Nanobody mutations at a helical target site

A glutamate sits at the center of this binding site, on a helix between a histidine and a lysine on one side and a patch of leucines and phenylalanines on the other. The target is a sequence from Epidendroideae annotated as angiotensin-converting enzyme 2, possibly a single domain, and the binder is a nanobody. Nothing here is measured: all structures and outcomes come from computational prediction.

Target sequence: MSESPASYIRMVQHLIEKCLLHRMNKEECIDALNKHANIKPVITSTVWGELEKENGEFFEAYERERQNQTTEAKAAEKVIEEPARNED

Starting nanobody: QLQLVETGGGLVKPGGSLRLSCVVSGFPFSLLVMAWVRQAPGKELEWVSSIIISNGKTYYEDSVKGRFTISTDNAKNTLYLQMSSLKPEDTAVYYCARVMTFSGELDYWGQGTQVTVSS

In silico complex, binder last:
């Protein structure tokens, strides 16, 4: 099957969007695509940057939601690390 | 994991109405772009309507404009398709699907719900 530069870029965009479903940040996505799809970091970084320029509101909301998730995880860890006192 | 579950299909006479529902879980609902698509027996998948949930913008295929309305209830993580003035040509399995933000392709969809418009 023949590949064009436009087709390759669309594939990278698809893979980035899959990373977003797993709530990855840019660095995590770069590492994942390099490790699992053999995509050079500079390519992923470039495509990510163009997506941010074209979709600024989406990425702003996405990062806000990621930060909410991280805060909830930290709160859950604190509850686990401070076991409930039994005063029976 | 993103999960989509459709309900609300059934048998209805021409001119009738149905409301389809799609309950979404596993990803923040407000970040999604969602679509209704349908497939009639022996035919290709056909896009019906889409919504960008974050801003509420809606889009319709020409043959359903004025008859179908896409909407959401964000508190219930639910997508709707209100269908009115139904025609035999609307007979199909209807799927809700997630529209990929950057490519516009569909990457997740539910099991589908049958809509049959027959006298």
């Amino acid at each position: 099957m023949s590949e064009s530069p436009a087709s390759y870029i669309r594939m990278v965009q698809h893979l980035i969007e899959k990373c977003l479903l797993h709530r990855m940040n840019k660095e995590e996505c770069i590492d994942a695509l390099n490790k699992h799809a053999n995509i050079k970091p500079v390519i992923t970084s470039t495509v990510w940057g163009e997506l941010e320029k074209e979709n600024g509101e989406f990425f702003e909301a996405y990062e806000r939601e990621r930060q909410n998730q991280t805060t909830e995880a930290k709160a859950a860890e604190k509850v686990i690390e401070e076991p409930a006192r039994n005063e029976d | 994991q993103l999960q989509l579950v459709e309900t609300g299909g059934g048998l209805v006479k021409p001119g009738g109405s149905l409301r389809l529902s799609c309950v979404v879980s596993g990803f923040p609902f407000s970040l999604l772009v969602m679509a209704w698509v349908r497939q009639a027996p022996g035919k290709e998948l056909e896009w019906v309507s889409s919504i960008i949930i974050s801003n509420g913008k809606t889009y319709y295929e020409d043959s359903v404009k004025g008859r179908f309305t896409i909407s959401t209830d964000n508190a219930k993580n639910t997508l709707y398709l209100q269908m009115s003035s139904l025609k035999p040509e609307d007979t199909a399995v209807y799927y809700c699907a997630r529209v990929m933000t950057f490519s516009g392709e569909l990457d997740y969809w539910g099991q589908g719900t049958q809509v049959t418009v027959s006298s």

Numbering runs sequentially along each chain and follows no antibody scheme. Each step mutates the parent sequence, meaning the best nanobody so far, which is replaced only when a variant ranks higher.

Problem 1. In CDR1, p.Pro28Ser replaces a proline touching target Glu65. In CDR3, p.Phe102His replaces a ring nestled among target Glu17, Leu20, Leu51, Asn55, Phe58 and Phe59. How does the pair fare?

Solution. It ranks lower, with no reliable binding pose. Histidine may be too polar for this largely hydrophobic pocket, though either mutation could be responsible.

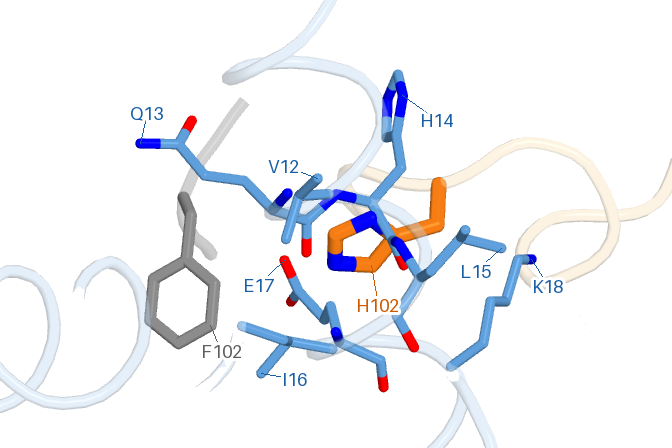
p.Phe102His is overlaid on the parent pose near target Gln13, Ile16 and Glu17, with the old side chain gray, the new one orange and target residues blue. Each close-up shows one of several predicted models, with close polar atoms joined by dashes; the text goes by what most predictions agree on, which may be fewer bonds.

Problem 2. What happens when p.Pro28Asp alone replaces the proline beside target Glu65?

Solution. Predicted affinity is lower, and the nanobody's placement is uncertain. Aspartate may repel Glu65, and the loop may miss proline's rigidity.

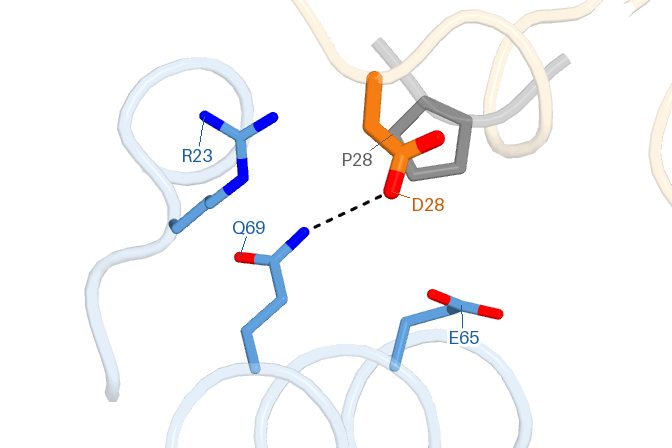
p.Pro28Asp is shown with target Arg23, Glu65 and Gln69.

Problem 3. Binder Leu31, in CDR1, rests against target Ala61, Tyr62 and Glu65. Binder Arg98, in CDR3, touches target Leu21 and forms a salt bridge with Glu17. What follows from p.Leu31Met with p.Arg98Glu?

Solution. The variant ranks lower and has no dependable pose. A likely contributor is the charge reversal, which would put an acid beside target Glu17.

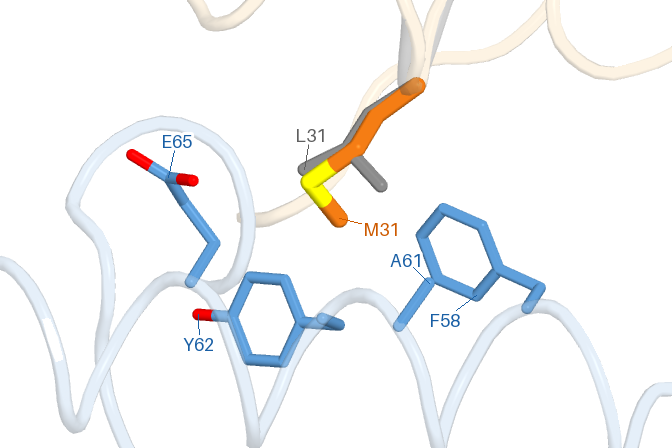
p.Leu31Met is overlaid on the parent pose beside target Phe58, Ala61, Tyr62 and Glu65.

Problem 4. The same leucine changes through p.Leu31Phe, while p.Asp107Glu lengthens the CDR3 acid that pairs with target Lys18. What is the effect?

Solution. Predicted affinity is lower, and no clear complex emerges. Both mutations keep their chemical class, so added size may be the difficulty.

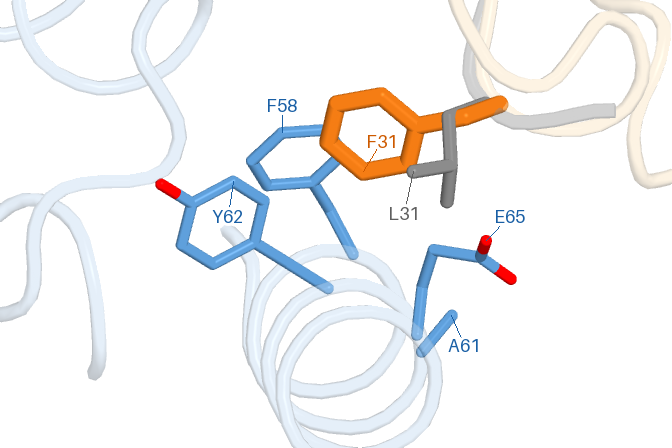
p.Leu31Phe is overlaid on the parent pose near target Ala61, Tyr62 and Glu65.

Problem 5. Binder Ser103, in CDR3, touches target His14 and hydrogen-bonds to it. How does p.Ser103Thr compare?

Solution. It ranks higher and becomes the parent sequence. Threonine gives up the His14 contacts and lies against target Gln13. Its extra methyl group plausibly improves the fit along the helix.

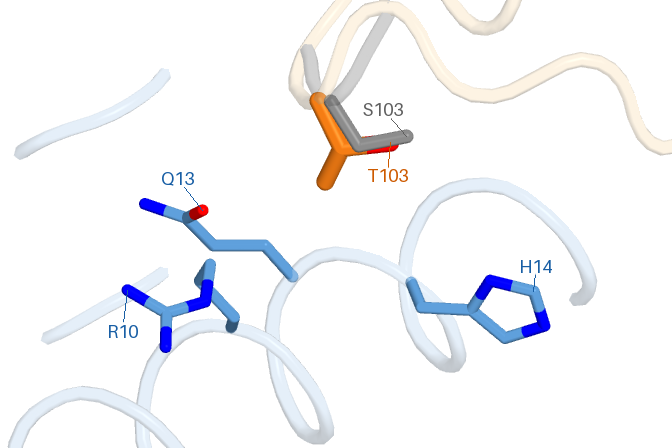
p.Ser103Thr is shown with target Arg10, Gln13 and His14.

Problem 6. This step combines p.Phe102Arg, at the ring in the hydrophobic pocket, with p.Thr103Val, at the threonine against target Gln13. Where does it rank?

Solution. It ranks far lower, without a trustworthy pose. Burying a charge among leucines and phenylalanines is probably costly, although valine's share cannot be separated.

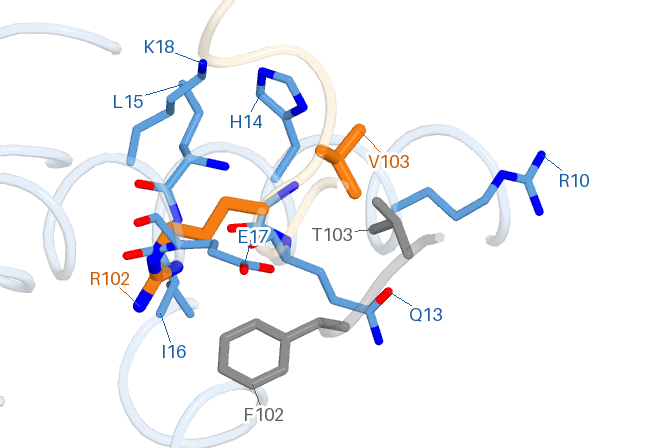
p.Phe102Arg and p.Thr103Val are overlaid on the parent pose near target Arg10, Gln13, His14 and Glu17.

Problem 7. Binder Arg98 and Asp107 form salt bridges with target Glu17 and Lys18, respectively. What do p.Arg98Ile and p.Asp107Trp do together?

Solution. Predicted affinity is far lower, and the binding geometry is unresolved. Hydrophobic replacements would presumably leave both target charges without their partners.

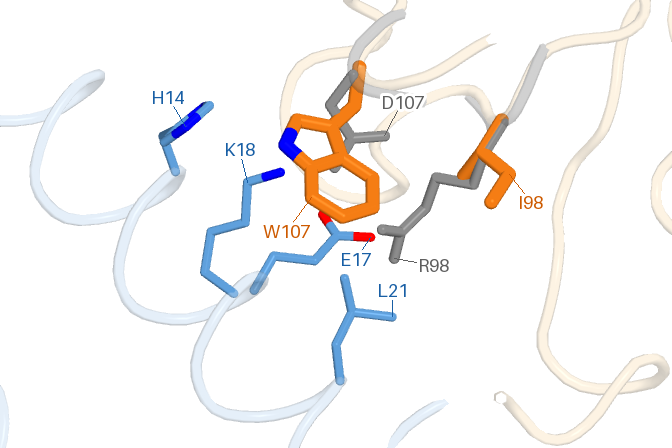
p.Arg98Ile and p.Asp107Trp are overlaid on the parent pose beside target His14, Glu17, Lys18 and Leu21.

Problem 8. In the parent's CDR3, Thr103 touches target Gln13 and Glu105 hydrogen-bonds to target His14. How does p.Thr103Gln with p.Glu105Arg fare?

Solution. The pair ranks far lower and cannot be placed with confidence. Arginine might be repelled by target Arg10, or glutamine might be too long for threonine's space.

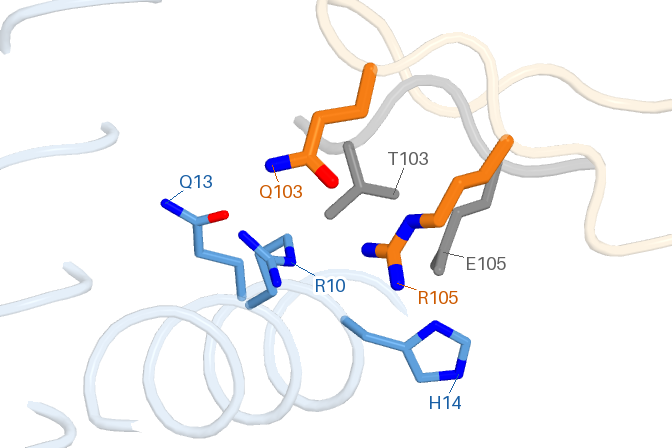
p.Thr103Gln and p.Glu105Arg are overlaid on the parent pose near target Arg10, Gln13 and His14.

Problem 9. Binder Thr101, in CDR3, touches target Phe58 and hydrogen-bonds to Glu17 through both backbone and side chain. What if p.Thr101Ala accompanies p.Pro28Leu, at the proline against target Glu65?

Solution. Predicted affinity is far lower, with no settled pose. A looser CDR1 and lost packing against target Phe58 could both contribute.

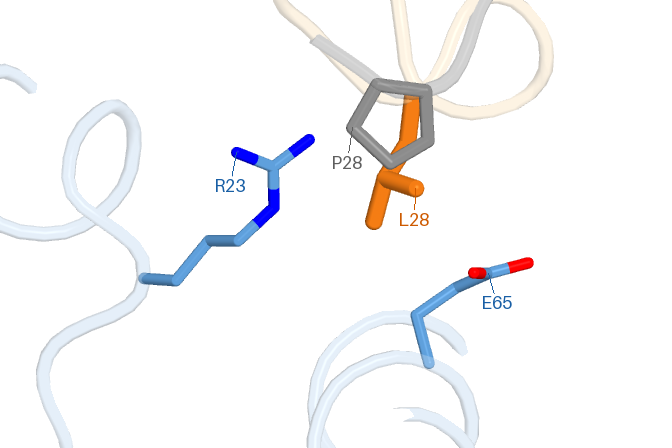
p.Pro28Leu is overlaid on the parent pose beside target Arg23 and Glu65.

Problem 10. What does p.Leu31Phe do alone, where leucine meets target Ala61, Tyr62 and Glu65?

Solution. It ranks far lower, and the pose is uncertain. This isolates the mutation and suggests that a rigid aromatic ring fits poorly in the space leucine occupies.

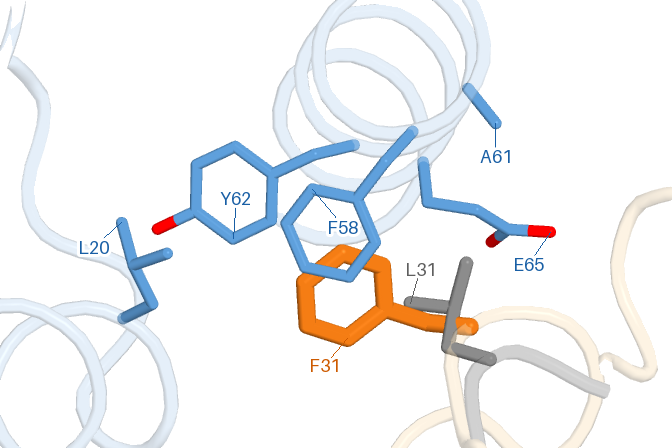
p.Leu31Phe is shown with target Leu20, Phe58, Ala61, Tyr62 and Glu65.

Problem 11. Binder Ser30, in CDR1, only grazes target Glu65, while binder Asp107 pairs with target Lys18. What comes of p.Ser30Ile with p.Asp107Glu?

Solution. Far lower predicted affinity results, with no reliable complex. As in step 4, the longer acid may misalign the salt bridge, but neither step tests it alone.

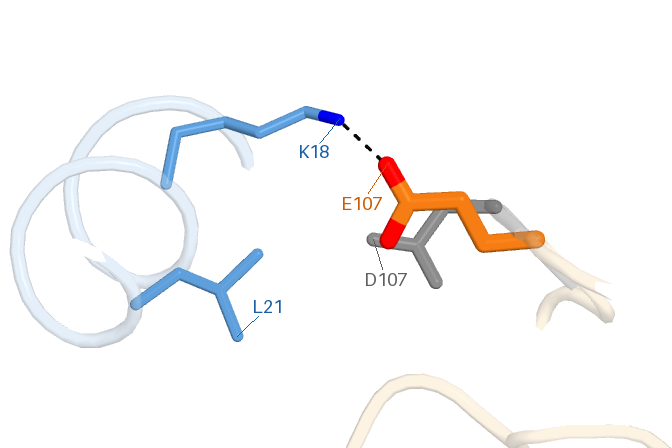
p.Asp107Glu is shown with target Lys18 and Leu21.

Problem 12. Here p.Thr101Ala alters the threonine touching target Glu17 and Phe58, and p.Glu105Asp shortens the acid bonded to target His14. How do they compare with the parent sequence?

Solution. The variant ranks lower. Ala101 keeps the backbone bond to Glu17 but loses the side-chain bond and the Phe58 contact. Asp105 trades His14 for a salt bridge with target Arg10, which binder Thr103 now also touches. These gains apparently fail to cover the losses.

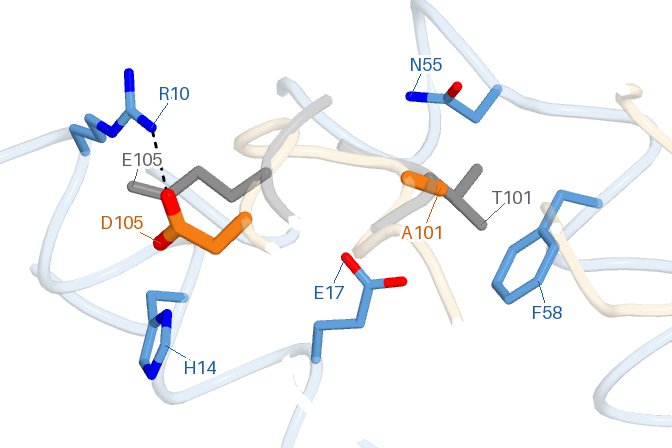
p.Thr101Ala and p.Glu105Asp are shown with target Arg10, His14, Glu17 and Phe58.

Problem 13. Binder Met100, in CDR3, lies across target His14 and Glu17. What happens when p.Met100Gly joins p.Glu105Asp, at the acid bonded to that histidine?

Solution. Predicted affinity is lower, and the pose shifts. Gly100 scarcely reaches Glu17, and Asp105 has no lasting contact. Binder Pro28 gains target Arg23, but binder Asp107 loses target Lys18 and sits near the like-charged Glu17, which is probably unfavorable.

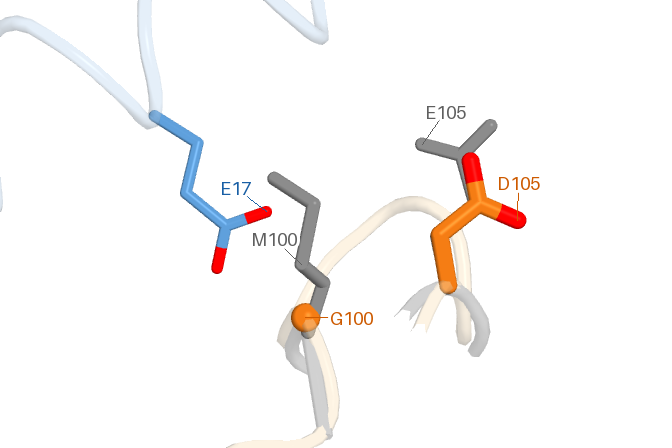
p.Met100Gly and p.Glu105Asp are shown with target Glu17, the parent nanobody overlaid on the new pose.

Problem 14. Binder Thr101 contacts target Glu17 and Phe58, and binder Asp107 pairs with target Lys18. Where does p.Thr101Gln with p.Asp107His rank?

Solution. It ranks far lower and lacks a convincing pose. Histidine cannot supply the negative charge, and a long polar glutamine may suit Phe58 poorly.

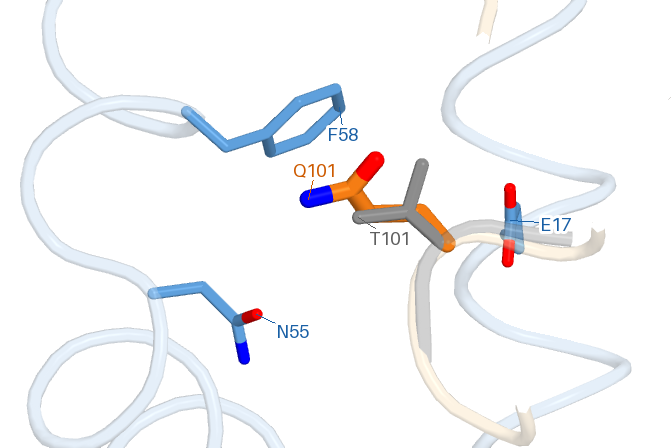
p.Thr101Gln is shown with target Glu17, Asn55 and Phe58.

Problem 15. What does p.Met100Gly do by itself, at the methionine lying on target His14 and Glu17?

Solution. It ranks lower. Gly100 only brushes Glu17, and binder Glu105 loses its bond to His14. Again binder Pro28 reaches target Arg23, while binder Asp107 loses its salt bridge and approaches Glu17. Methionine therefore seems to brace the loop so that its neighbors meet their partners.

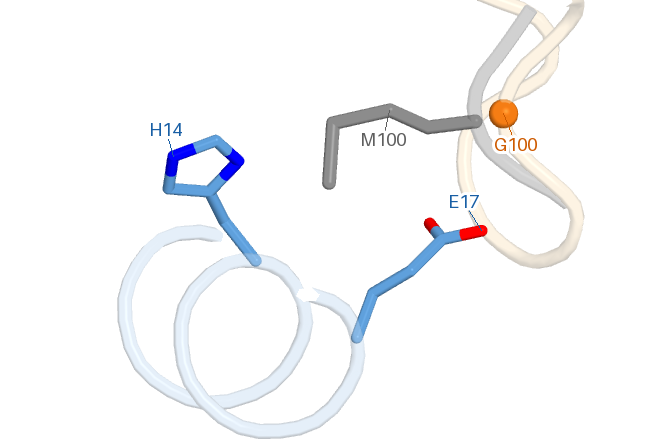
p.Met100Gly is shown with target His14 and Glu17.

Problem 16. Binder Phe102 occupies the hydrophobic pocket, and binder Asp107 pairs with target Lys18. What follows from p.Phe102Val with p.Asp107Lys?

Solution. Predicted affinity is far lower, and no placement is reliable. Valine probably underfills the pocket, while lysine would face another positive charge.

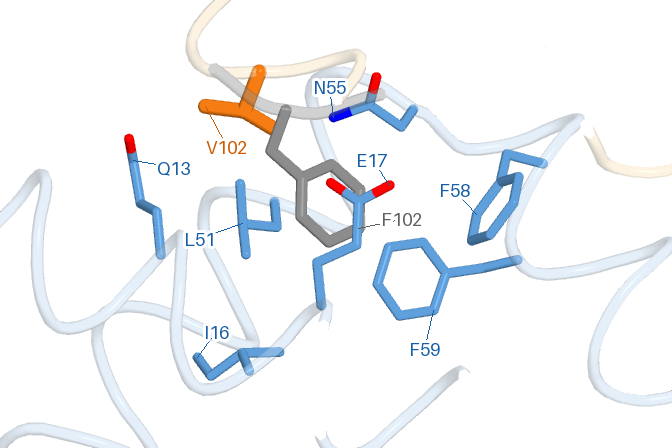
p.Phe102Val is overlaid on the parent pose near target Leu51, Asn55, Phe58 and Phe59.

Problem 17. In CDR3, Arg98 and Tyr108 both touch target Leu21, and Arg98 also pairs with target Glu17. How does p.Arg98Lys with p.Tyr108Met fare?

Solution. The ranking is about level, so the parent sequence stays. Lys98 keeps the salt bridge and the Leu21 contact, suggesting that either positive residue can serve. Met108 makes no consistent contact, binder Glu105 loses its bond to target His14, and binder Phe27 gains target Tyr62.

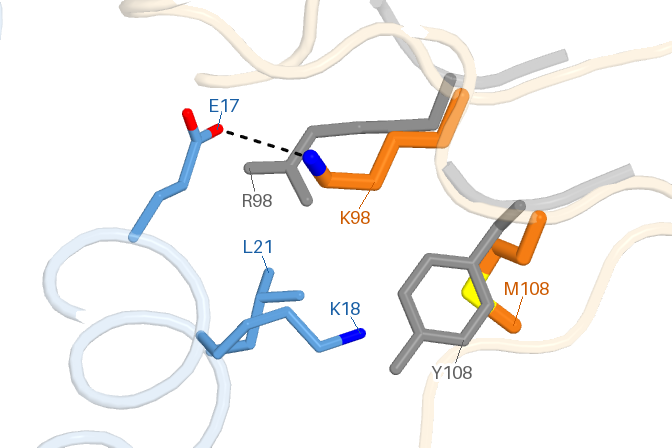
p.Arg98Lys and p.Tyr108Met are shown with target Glu17, Lys18 and Leu21.

Problem 18. Binder Phe27, in CDR1, rests on target Leu21, while binder Thr101 bonds to target Glu17 and touches Phe58. What is the effect of p.Phe27Tyr with p.Thr101Ile?

Solution. Predicted affinity is far higher, and both mutations enter the parent sequence. Tyr27 keeps Leu21, touches target Leu20 and hydrogen-bonds to its backbone. Ile101 loses the side-chain bond to Glu17 but retains the backbone bond and the Phe58 contact. Binder Pro28 and Phe102 gain target Arg23 and Gln13, respectively. The new hydroxyl may anchor CDR1, and isoleucine may suit the Phe58 ring better, but their contributions cannot be separated.

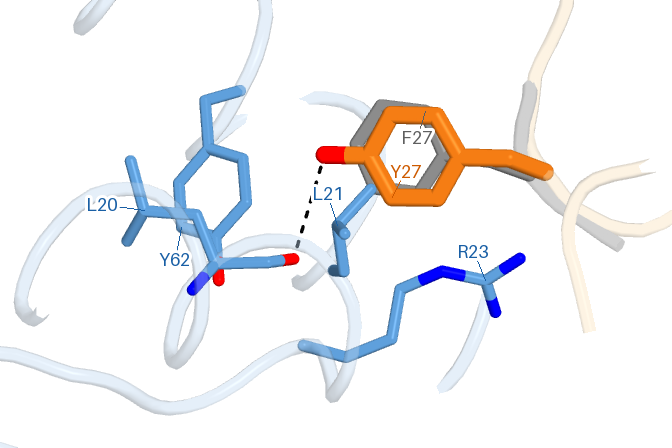
p.Phe27Tyr is shown with target Leu20, Leu21, Arg23 and Tyr62.

Problem 19. Binder Val33 and Met34, in CDR1, have no persistent contact with the target. What do p.Val33Gly and p.Met34Leu do?

Solution. The pair ranks higher and is kept. Neither new residue engages the target, so direct contacts do not explain the result. Elsewhere, binder Tyr27 reaches target Arg23, binder Ser30 hydrogen-bonds to target Glu65, and Ser54 in CDR2 meets target Phe58. The loops may be settling differently.

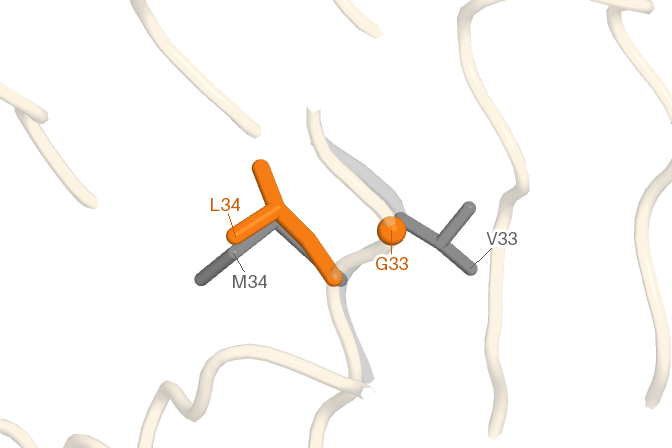
p.Val33Gly and p.Met34Leu are shown with no target residue close enough to draw.

The best design carries p.Phe27Tyr, p.Val33Gly, p.Met34Leu, p.Thr101Ile and p.Ser103Thr. It ranks far higher than the starting nanobody, and its interface is predicted with confidence.

Final nanobody: QLQLVETGGGLVKPGGSLRLSCVVSGYPFSLLGLAWVRQAPGKELEWVSSIIISNGKTYYEDSVKGRFTISTDNAKNTLYLQMSSLKPEDTAVYYCARVMIFTGELDYWGQGTQVTVSS

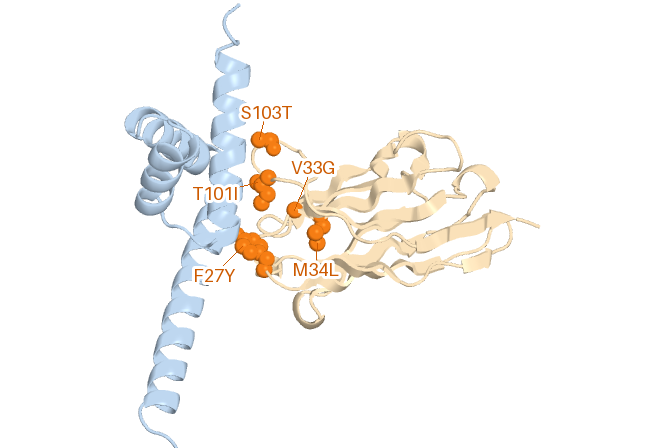
The final complex shows the target in pale blue and the nanobody in pale orange, with side chains that differ from the start as orange spheres.

The predictions favor a CDR3 that fills the target's hydrophobic pocket with Phe102 and hydrogen-bonds to target Glu17 through the backbone of positions 101 and 102. Around this core, they favor methionine at 100, a branched side chain such as isoleucine at 101 against target Phe58, and threonine at 103. Polar partners are matched: arginine or lysine at 98 for target Glu17, aspartate at 107 for target Lys18, and glutamate at 105 for target His14. Binder Tyr108 appears more replaceable.

In CDR1, they favor tyrosine at 27 reaching the backbone of target Leu20, proline at 28 and leucine at 31, with glycine and leucine at 33 and 34 perhaps helping indirectly. Single mutations argue against aspartate at 28, phenylalanine at 31 and glycine at 100. Paired mutations argue, less directly, against small, polar or charged residues at 102, against removing or reversing the charges at 98 and 107, and against changing the acids at 105 and 107 even in length.